Scientist: The target is a G domain-containing protein from Bacteroidota: MRQDRLAILIVGNPNSGKTTTLKHFCNEYNKPHTVSTFKQGWRYSITPFADKYFGVKIVAYFLPSSRTERAMPLKETFDSLDWWPDFLFMAEQLNGAEYANTIKTLREKDYHIKEFVLDNNNPDTIWNYYDPADESLFLQYRKEAIAEYVRQFILARI

The starting design is a 93-residue minibinder: MSKYFEEFKEAAENLKNDKENFFYHLKKAIDLGEKMLEEFESLNKEERDEYFYKMPPISDALSYGKIQLHYAKKRGIVDEEIKERIQEFSRRL

In silico complex, binder last:
């Protein structure tokens, strides 16, 4: 089944670097952007990869705090906006109270879900915990991996 | 199914499992990754969608190589050609 919506989830334990990773990605690829300071998160455009194939600005939502930490289901967040984004970038807590509900909601809204799991058992070592001295290196490679996935998703739909 | 998928997966695993030949396996992974990207971009829309769901994640597999190159450079063991090449390929992804 083909899905036209993409949800990128950065999944991990508290203080694993979920928000830092998402923020680093967003700051690189959100030019120009509309940044909302209200509770729903940010509205962003992702342009560098789309320009190669589309020449278009892609609007994405960024939710840096997990639904578990906010104690606020994803459905409540977007029903209040009366709009569901085509591209959603969000944090979620591994084994968090809202994790299963988030996944169920995204599936009900026909999102293709890609999870990047921050865990020392991840075979892709860029998602392992890192020495603080290497933070810039890991954040750089993580944002490249996210961007590559987004680009390939977009290319598969045009 | 692309013939490059299994060869790429093997090269990516060998980066970890055959560290004595790290640079050889990294070059092979880059070569195969480039071929997979070229094949993907040559496909029509329906074929691209199917390819996308089967394609191994190129940058995730290469990220190990990038990290190891960083540490190798700190030890004075660097191949500048492969470093330049992996950076150029990452920009295409």
């Amino acid at each position: 089944m083909r899905q036209d919506r993409l949800a990128i989830l950065i999944v991990g334990n508290p203080n694993s670097g979920k928000t830092t990773t998402l923020k680093h990605f967003c700051n690189e690829y959100n030019k120009p952007h509309t940044v909302s300071t209200f509770k729903q998160g940010w509205r962003y455009s992702i342009t560098p990869f789309a320009d190669k194939y589309f020449g278009v600005k892609i609007v994405a939502y960024f939710l840096p705090s997990s639904r578990t930490e906010r104690a606020m289901p994803l459905k409540e967040t977007f029903d209040s906006l009366d709009w569901w984004p085509d591209f959603l970038f969000m944090a979620e807590q591994l084994n968090g109270a809202e994790y299963a509900n988030t996944i169920k909601t995204l599936r009900e809204k026909d999102y293709h879900i890609k999870e990047f799991v921050l865990d020392n058992n991840n075979p892709d070592t860029i998602w392992n915990y890192y020495d603080p001295a290497d933070e810039s290196l890991f954040l750089q490679y993580r944002k490249e991996a996210i961007a590559e996935y987004v680009r390939q998703f977009i290319l598969a739909r045009i | 199914m692309s013939k490059y998928f299994e060869e790429f997966k093997e090269a990516a695993e060998n980066l970890k499992n055959d560290k004595e030949n790290f640079f050889y396996h990294l070059k092979k992974a880059i070569d195969l990754g480039e071929k997979m990207l070229e094949e993907f971009e040559s496909l029509n829309k329906e074929e691209r969608d199917e390819y996308f769901y089967k394609m191994p994640p190129i940058s995730d597999a290469l990220s190990y190589g990038k990290i190891q190159l960083h540490y190798a450079k700190k030890r004075g063991i660097v191949d500048e050609e492969i470093k330049e090449r992996i950076q150029e390929f990452s920009r295409r992804l």

Where do they meet?

Colleague: Mainly, the binder's helix 3 lies along the target's helical stretch from D134 to R157 and the loop from P123 to I126. All structures and binding effects here come from prediction, not laboratory measurement. Each step swaps binder residues in the baseline, the best design so far.

Scientist: Describe the change in affinity from S63→F/L93→F.

Colleague: Predicted affinity falls. S63 in helix 3 packs against target I126, and the terminal L93 against target E148. The variant has no reliable pose. Either ring may be too bulky, but their effects can't be separated.

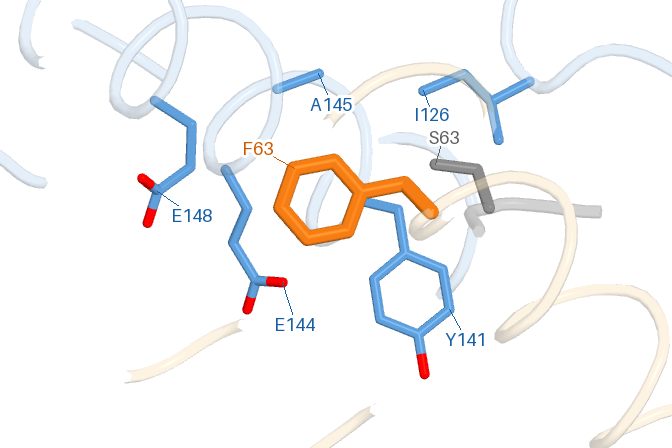
S63→F near target I126, Y141 and A145, with the old side chain gray, the new one orange and target residues blue. In every panel, a dashed line is a polar contact in that particular model; the description keeps to bonds found in a majority of the models.

Scientist: True or false: F52→V, in helix 3, boosts affinity.

Colleague: False; predicted affinity goes down. F52 nestles among target Y149, Q152, F153 and A156. With valine the binder finds no dependable placement, probably because the short side chain cannot fill that largely hydrophobic patch.

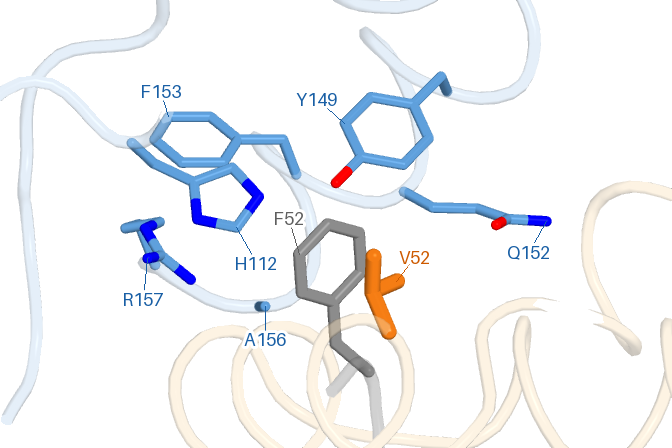
F52→V overlaid on the earlier pose, near target Y149, Q152, F153 and A156.

Scientist: How does K66→Q, on the same helix, change affinity?

Colleague: The model says it probably lowers it. K66 lies against target Y141 and forms a salt bridge with target E144. The new pose is uncertain, but glutamine is neutral, so the missing charge is a likely cause.

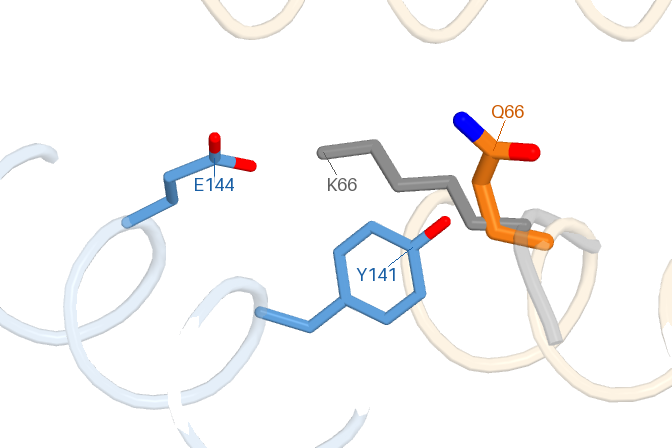
K66→Q beside target Y141 and E144.

Scientist: I'm curious whether K16→V/S59→N holds the target more firmly.

Colleague: No, less firmly in the prediction. K16 in helix 1 hydrogen-bonds to the target's P123 backbone, which valine's side chain cannot do. S59 in helix 3 touches target A145 and hydrogen-bonds to target E148, where asparagine may fit poorly. No clear arrangement emerges, and either could be responsible.

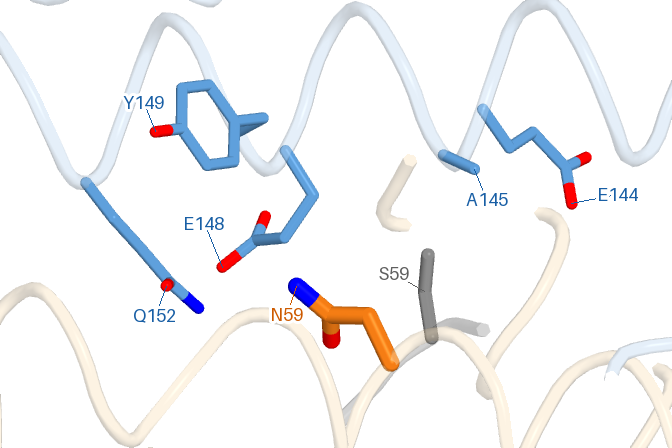
S59→N near target A145, E148 and Q152.

Scientist: What is the net effect of R48→D/R92→Y?

Colleague: A predicted net loss. R48 in helix 3 only grazes target L155, A156 and I158, and R92 in helix 4 grazes target R151. Both swaps remove positive charge, but such faint contacts don't explain why the pose becomes doubtful.

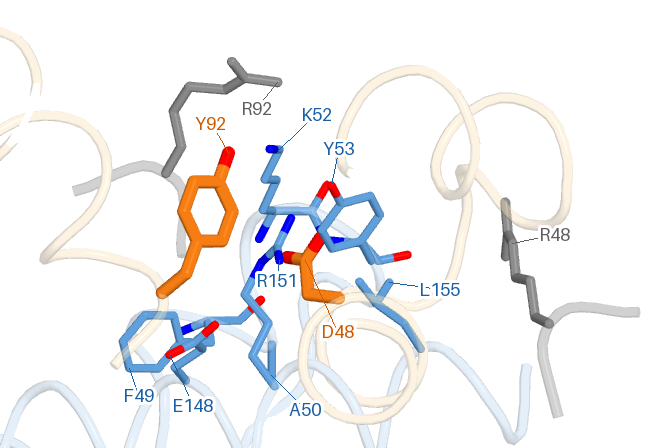
R48→D/R92→Y overlaid on the earlier pose, near target E148, R151 and L155.

Scientist: Any binding penalty from D60→I/K66→Q/L93→W?

Colleague: Yes, a predicted penalty, with no trustworthy pose. D60 in helix 3 sits near the like-charged target D124, so isoleucine might ease repulsion, while tryptophan adds bulk by target E148. However, K66→Q is already unfavorable alone, so we learn little about the others.

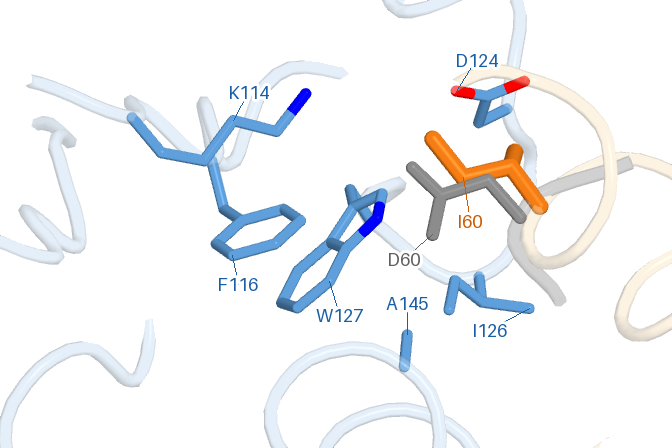
D60→I overlaid on the earlier pose, near target D124, I126 and W127.

Scientist: Describe what F52→L/Y53→K/S59→K, all in helix 3, does to affinity.

Colleague: Predicted affinity drops, and the placement is unresolved. Leucine removes the ring beside target Y149 and F153, and lysine crowds serine's spot by target E148. Y53 hydrogen-bonds to target H112 and R157, and lysine there might be repelled by that arginine. Any of these could contribute.

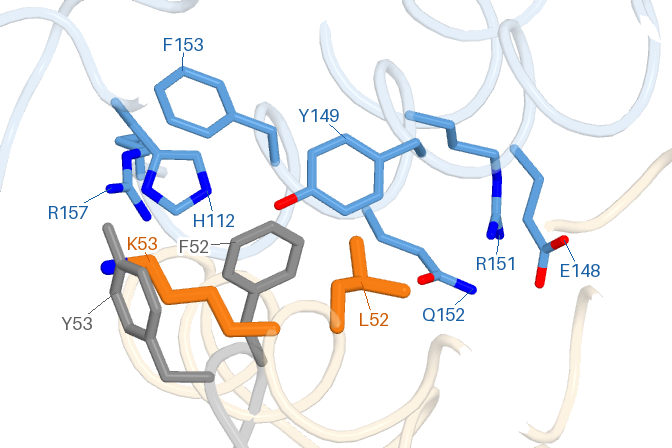
F52→L/Y53→K overlaid on the earlier pose, near target H112, Y149, F153 and R157.

Scientist: True or false: Y53→Q boosts affinity.

Colleague: True; predicted affinity goes up sharply, and this becomes the baseline. Glutamine gives up tyrosine's bonds to target H112 and R157, merely brushing R157. Elsewhere, binder Y64 packs on target D124 and binder K74 pairs with target D134. Binder K16 loses its hydrogen bond, while like-charge encounters of binder K45 and D60 disappear. The smaller residue may let the helix settle differently; its own contacts don't explain the gain.

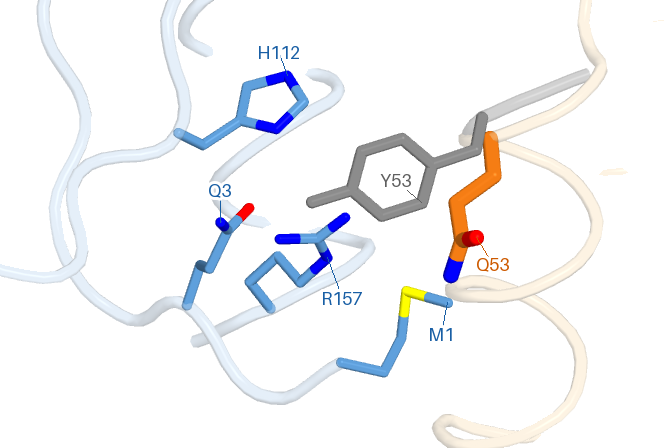
Y53→Q near target H112 and R157.

Scientist: How does F40→W/P56→Q/Y71→K change affinity?

Colleague: It raises predicted affinity, and all three carry forward. W40 in helix 2 covers target Q152, L155 and A156, as phenylalanine does. In helix 3, Q56 reaches target Y149, where proline has no steady contact, and glutamine generally suits helices better. K71 replaces a glancing contact at target D134 with a salt bridge to target D124 and a hydrogen bond to its P123 backbone. Binder K66 also gains target E148 as a partner. No single swap can take the credit.

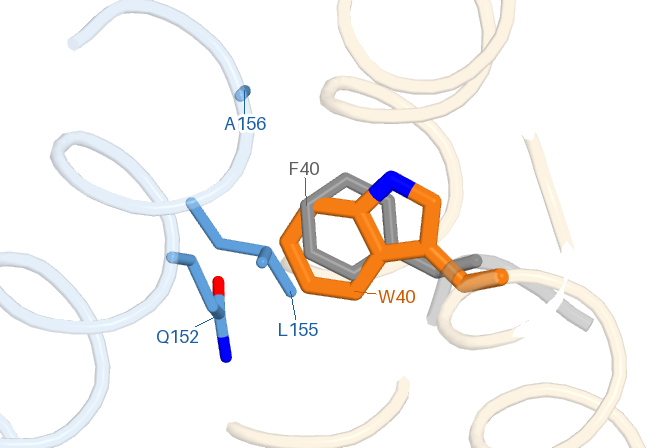
F40→W against target Q152, L155 and A156.

Scientist: I'm curious whether D49→E/Q53→Y/Q56→N, along helix 3, gives a firmer hold.

Colleague: No, about as firm in the model, so the baseline stays. E49 loses aspartate's salt bridge to target R157, Y53 regains packing on target H112, and N56 still meets target Y149. Effects may cancel, but tyrosine at 53 appears tolerable in this setting.

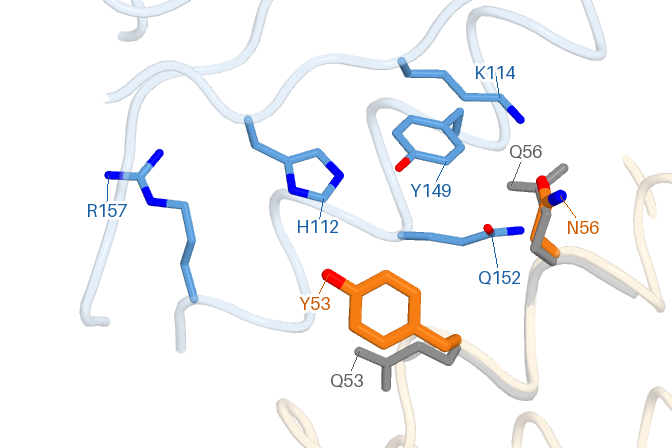
Q56→N/Q53→Y near target H112, Y149 and R157.

Scientist: What is the net effect of Q56→I/K66→Y/I67→A, again in helix 3?

Colleague: A large predicted loss, with no convincing pose. Isoleucine removes the amide beside target Y149, and tyrosine cannot make K66's salt bridges to target E144 and E148. Alanine may leave a hollow where I67 packs against target D124, I126, F138 and Y141. The blame may be shared.

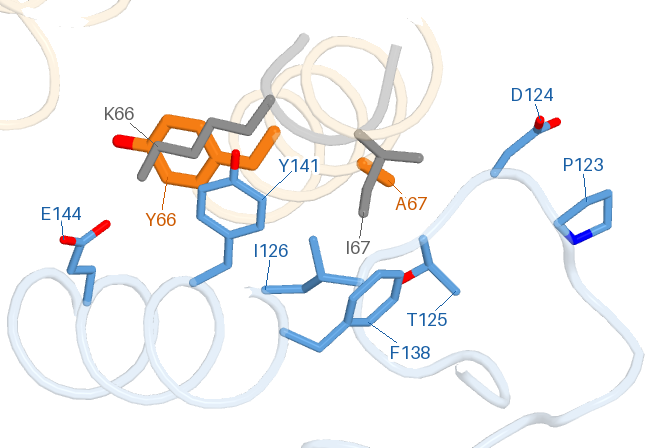
I67→A/K66→Y near target I126, F138, Y141 and E144.

Scientist: Any penalty from R91→V, in helix 4?

Colleague: Yes, a heavy predicted penalty, and the docking becomes uncertain. R91 hydrogen-bonds to target R151 through its backbone, which valine retains, so the contact doesn't explain this. Valine's poor helix propensity, or the lost charge, might unsettle the binder's tail.

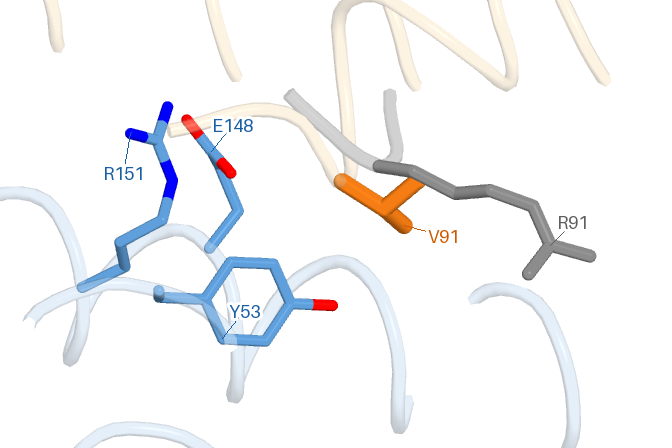
R91→V near target E148 and R151.

Scientist: Describe the change in affinity from S63→Q.

Colleague: Predicted affinity holds about steady, and we keep serine. Glutamine preserves the packing on target I126, reaches target A145 and hydrogen-bonds to target W127, while binder M55 loses touch with target Q152. There seems to be room for a longer polar side chain, without a net benefit.

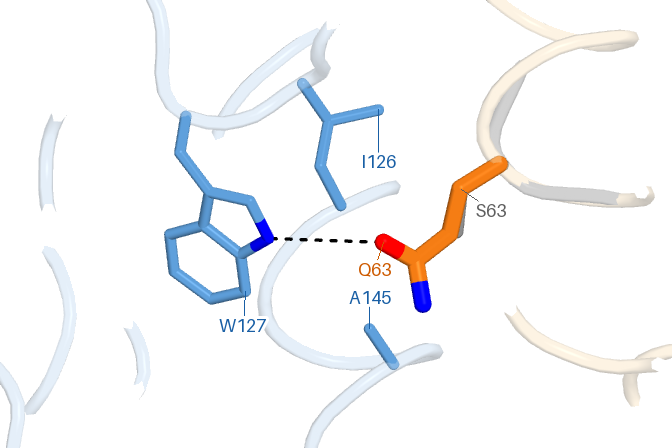
S63→Q beside target I126, W127 and A145.

Scientist: True or false: Q56→D/K66→Q/S90→D boosts affinity.

Colleague: False; predicted affinity plunges, with no credible pose. Q56 by target Y149 turns acidic, and K66 loses its charge. S90 in helix 4 hydrogen-bonds to target E148, which would tend to repel aspartate. Together they make the binder more negative, plausibly a poor match for target E144 and E148.

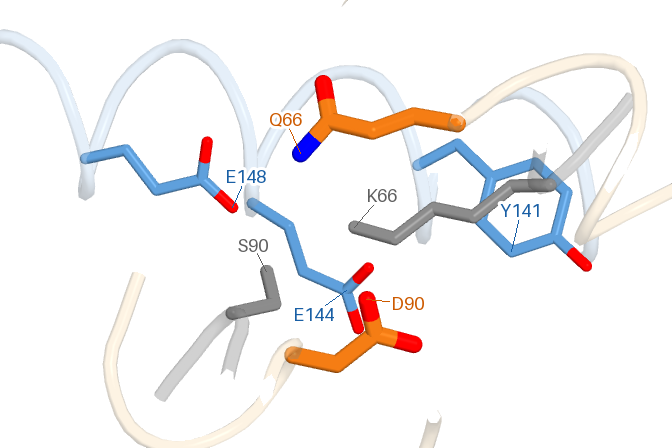
K66→Q/S90→D overlaid on the earlier pose, near target Y141, E144 and E148.

Scientist: How does D49→Q/I67→V, both in helix 3, change affinity?

Colleague: It raises predicted affinity, giving a new baseline. Q49 trades the salt bridge with target R157 for a hydrogen bond to the target's A156 backbone. V67 stays against target D124, I126 and F138, exchanging Y141 for T125. Binder R48 gains packing on target A156, and L93's backbone bonds to target R151. The fit may be snugger, though neither swap is isolated.

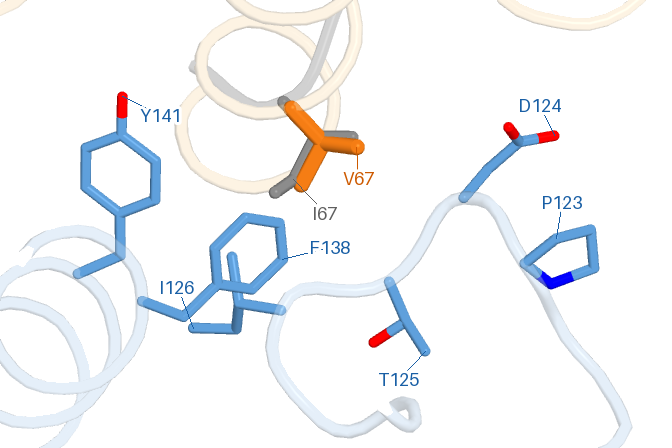
I67→V among target D124, T125, I126 and F138.

Scientist: I'm curious whether Y64→H/K71→T/L93→E holds the target more firmly.

Colleague: No, far less firmly by prediction, and the pose is unreliable. Histidine shrinks the helix 3 ring resting on target D124. Threonine cannot replace K71's salt bridge to that residue, and glutamate puts negative charge where L93 meets target E148. Poorer charge matching is a plausible combined cause.

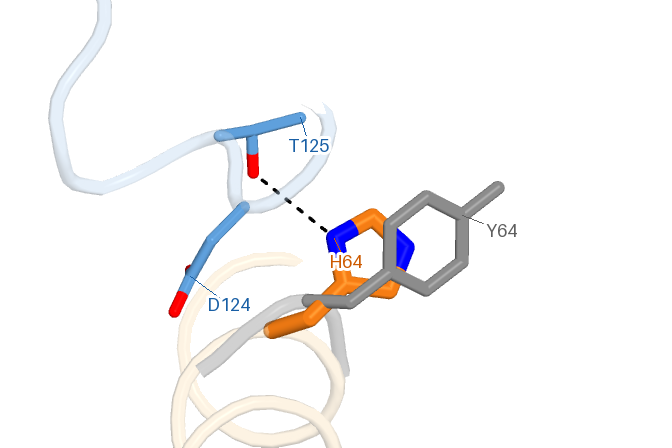
Y64→H beside target D124 and T125.

Scientist: What is the net effect of K19→R/R92→Y/L93→F?

Colleague: A large computed loss, leaving the placement in doubt. K19, in a loop, only skims target D124, and arginine keeps its charge. R92 and L93 bond to target R151 through their backbones, and L93 packs on target E148. Adjacent rings might disturb that tail, though the culprit is unknown.

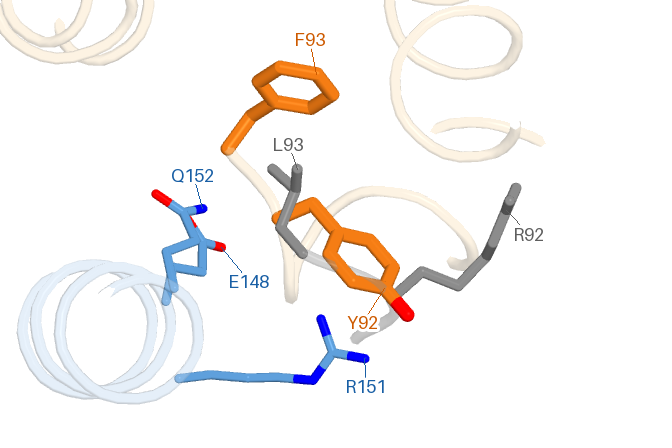
L93→F/R92→Y overlaid on the earlier pose, near target E148, R151 and Q152.

Scientist: Which design is best overall?

Colleague: The one carrying F40→W/D49→Q/Y53→Q/P56→Q/I67→V/Y71→K. It has a confidently modelled interface and far better predicted binding than the start: MSKYFEEFKEAAENLKNDKENFFYHLKKAIDLGEKMLEEWESLNKEERQEYFQKMQPISDALSYGKVQLHKAKKRGIVDEEIKERIQEFSRRL

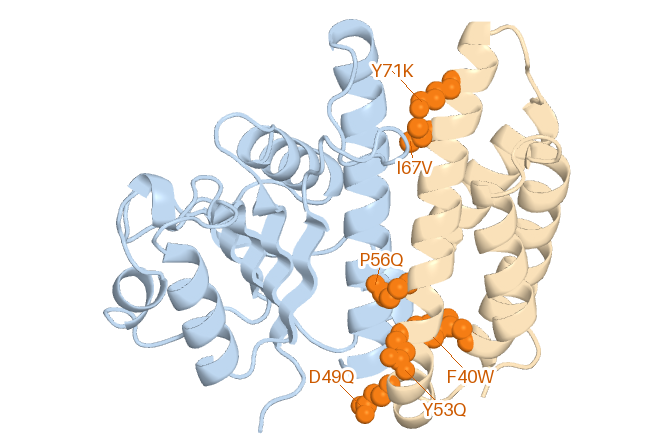
The final complex, with the target pale blue, the binder pale orange and side chains that differ from the start as orange spheres.

Scientist: So what does this target want from a binder?

Colleague: The predictions favor a helix that combines hydrophobic packing with positive charge. Keep binder F52 against target Y149 and F153, an aromatic at 40 over target L155, and a branched hydrophobe at 67 by target I126 and F138. Binder lysines 66, 71 and 74 match target E144, D124 and D134 respectively, with the clearest evidence for K66. Serines 59 and 90 hydrogen-bond to target E148. Glutamine suits binder positions 49, 53 and 56, though only 53 is supported by a lone swap, and 63 accepts serine or glutamine.

They argue against valine at binder 52 or 91, and against neutralizing K66. More tentatively, since these changes come in groups, avoid acids facing target E148 and aromatic rings at binder 92 and 93, where the tail's backbone meets target R151.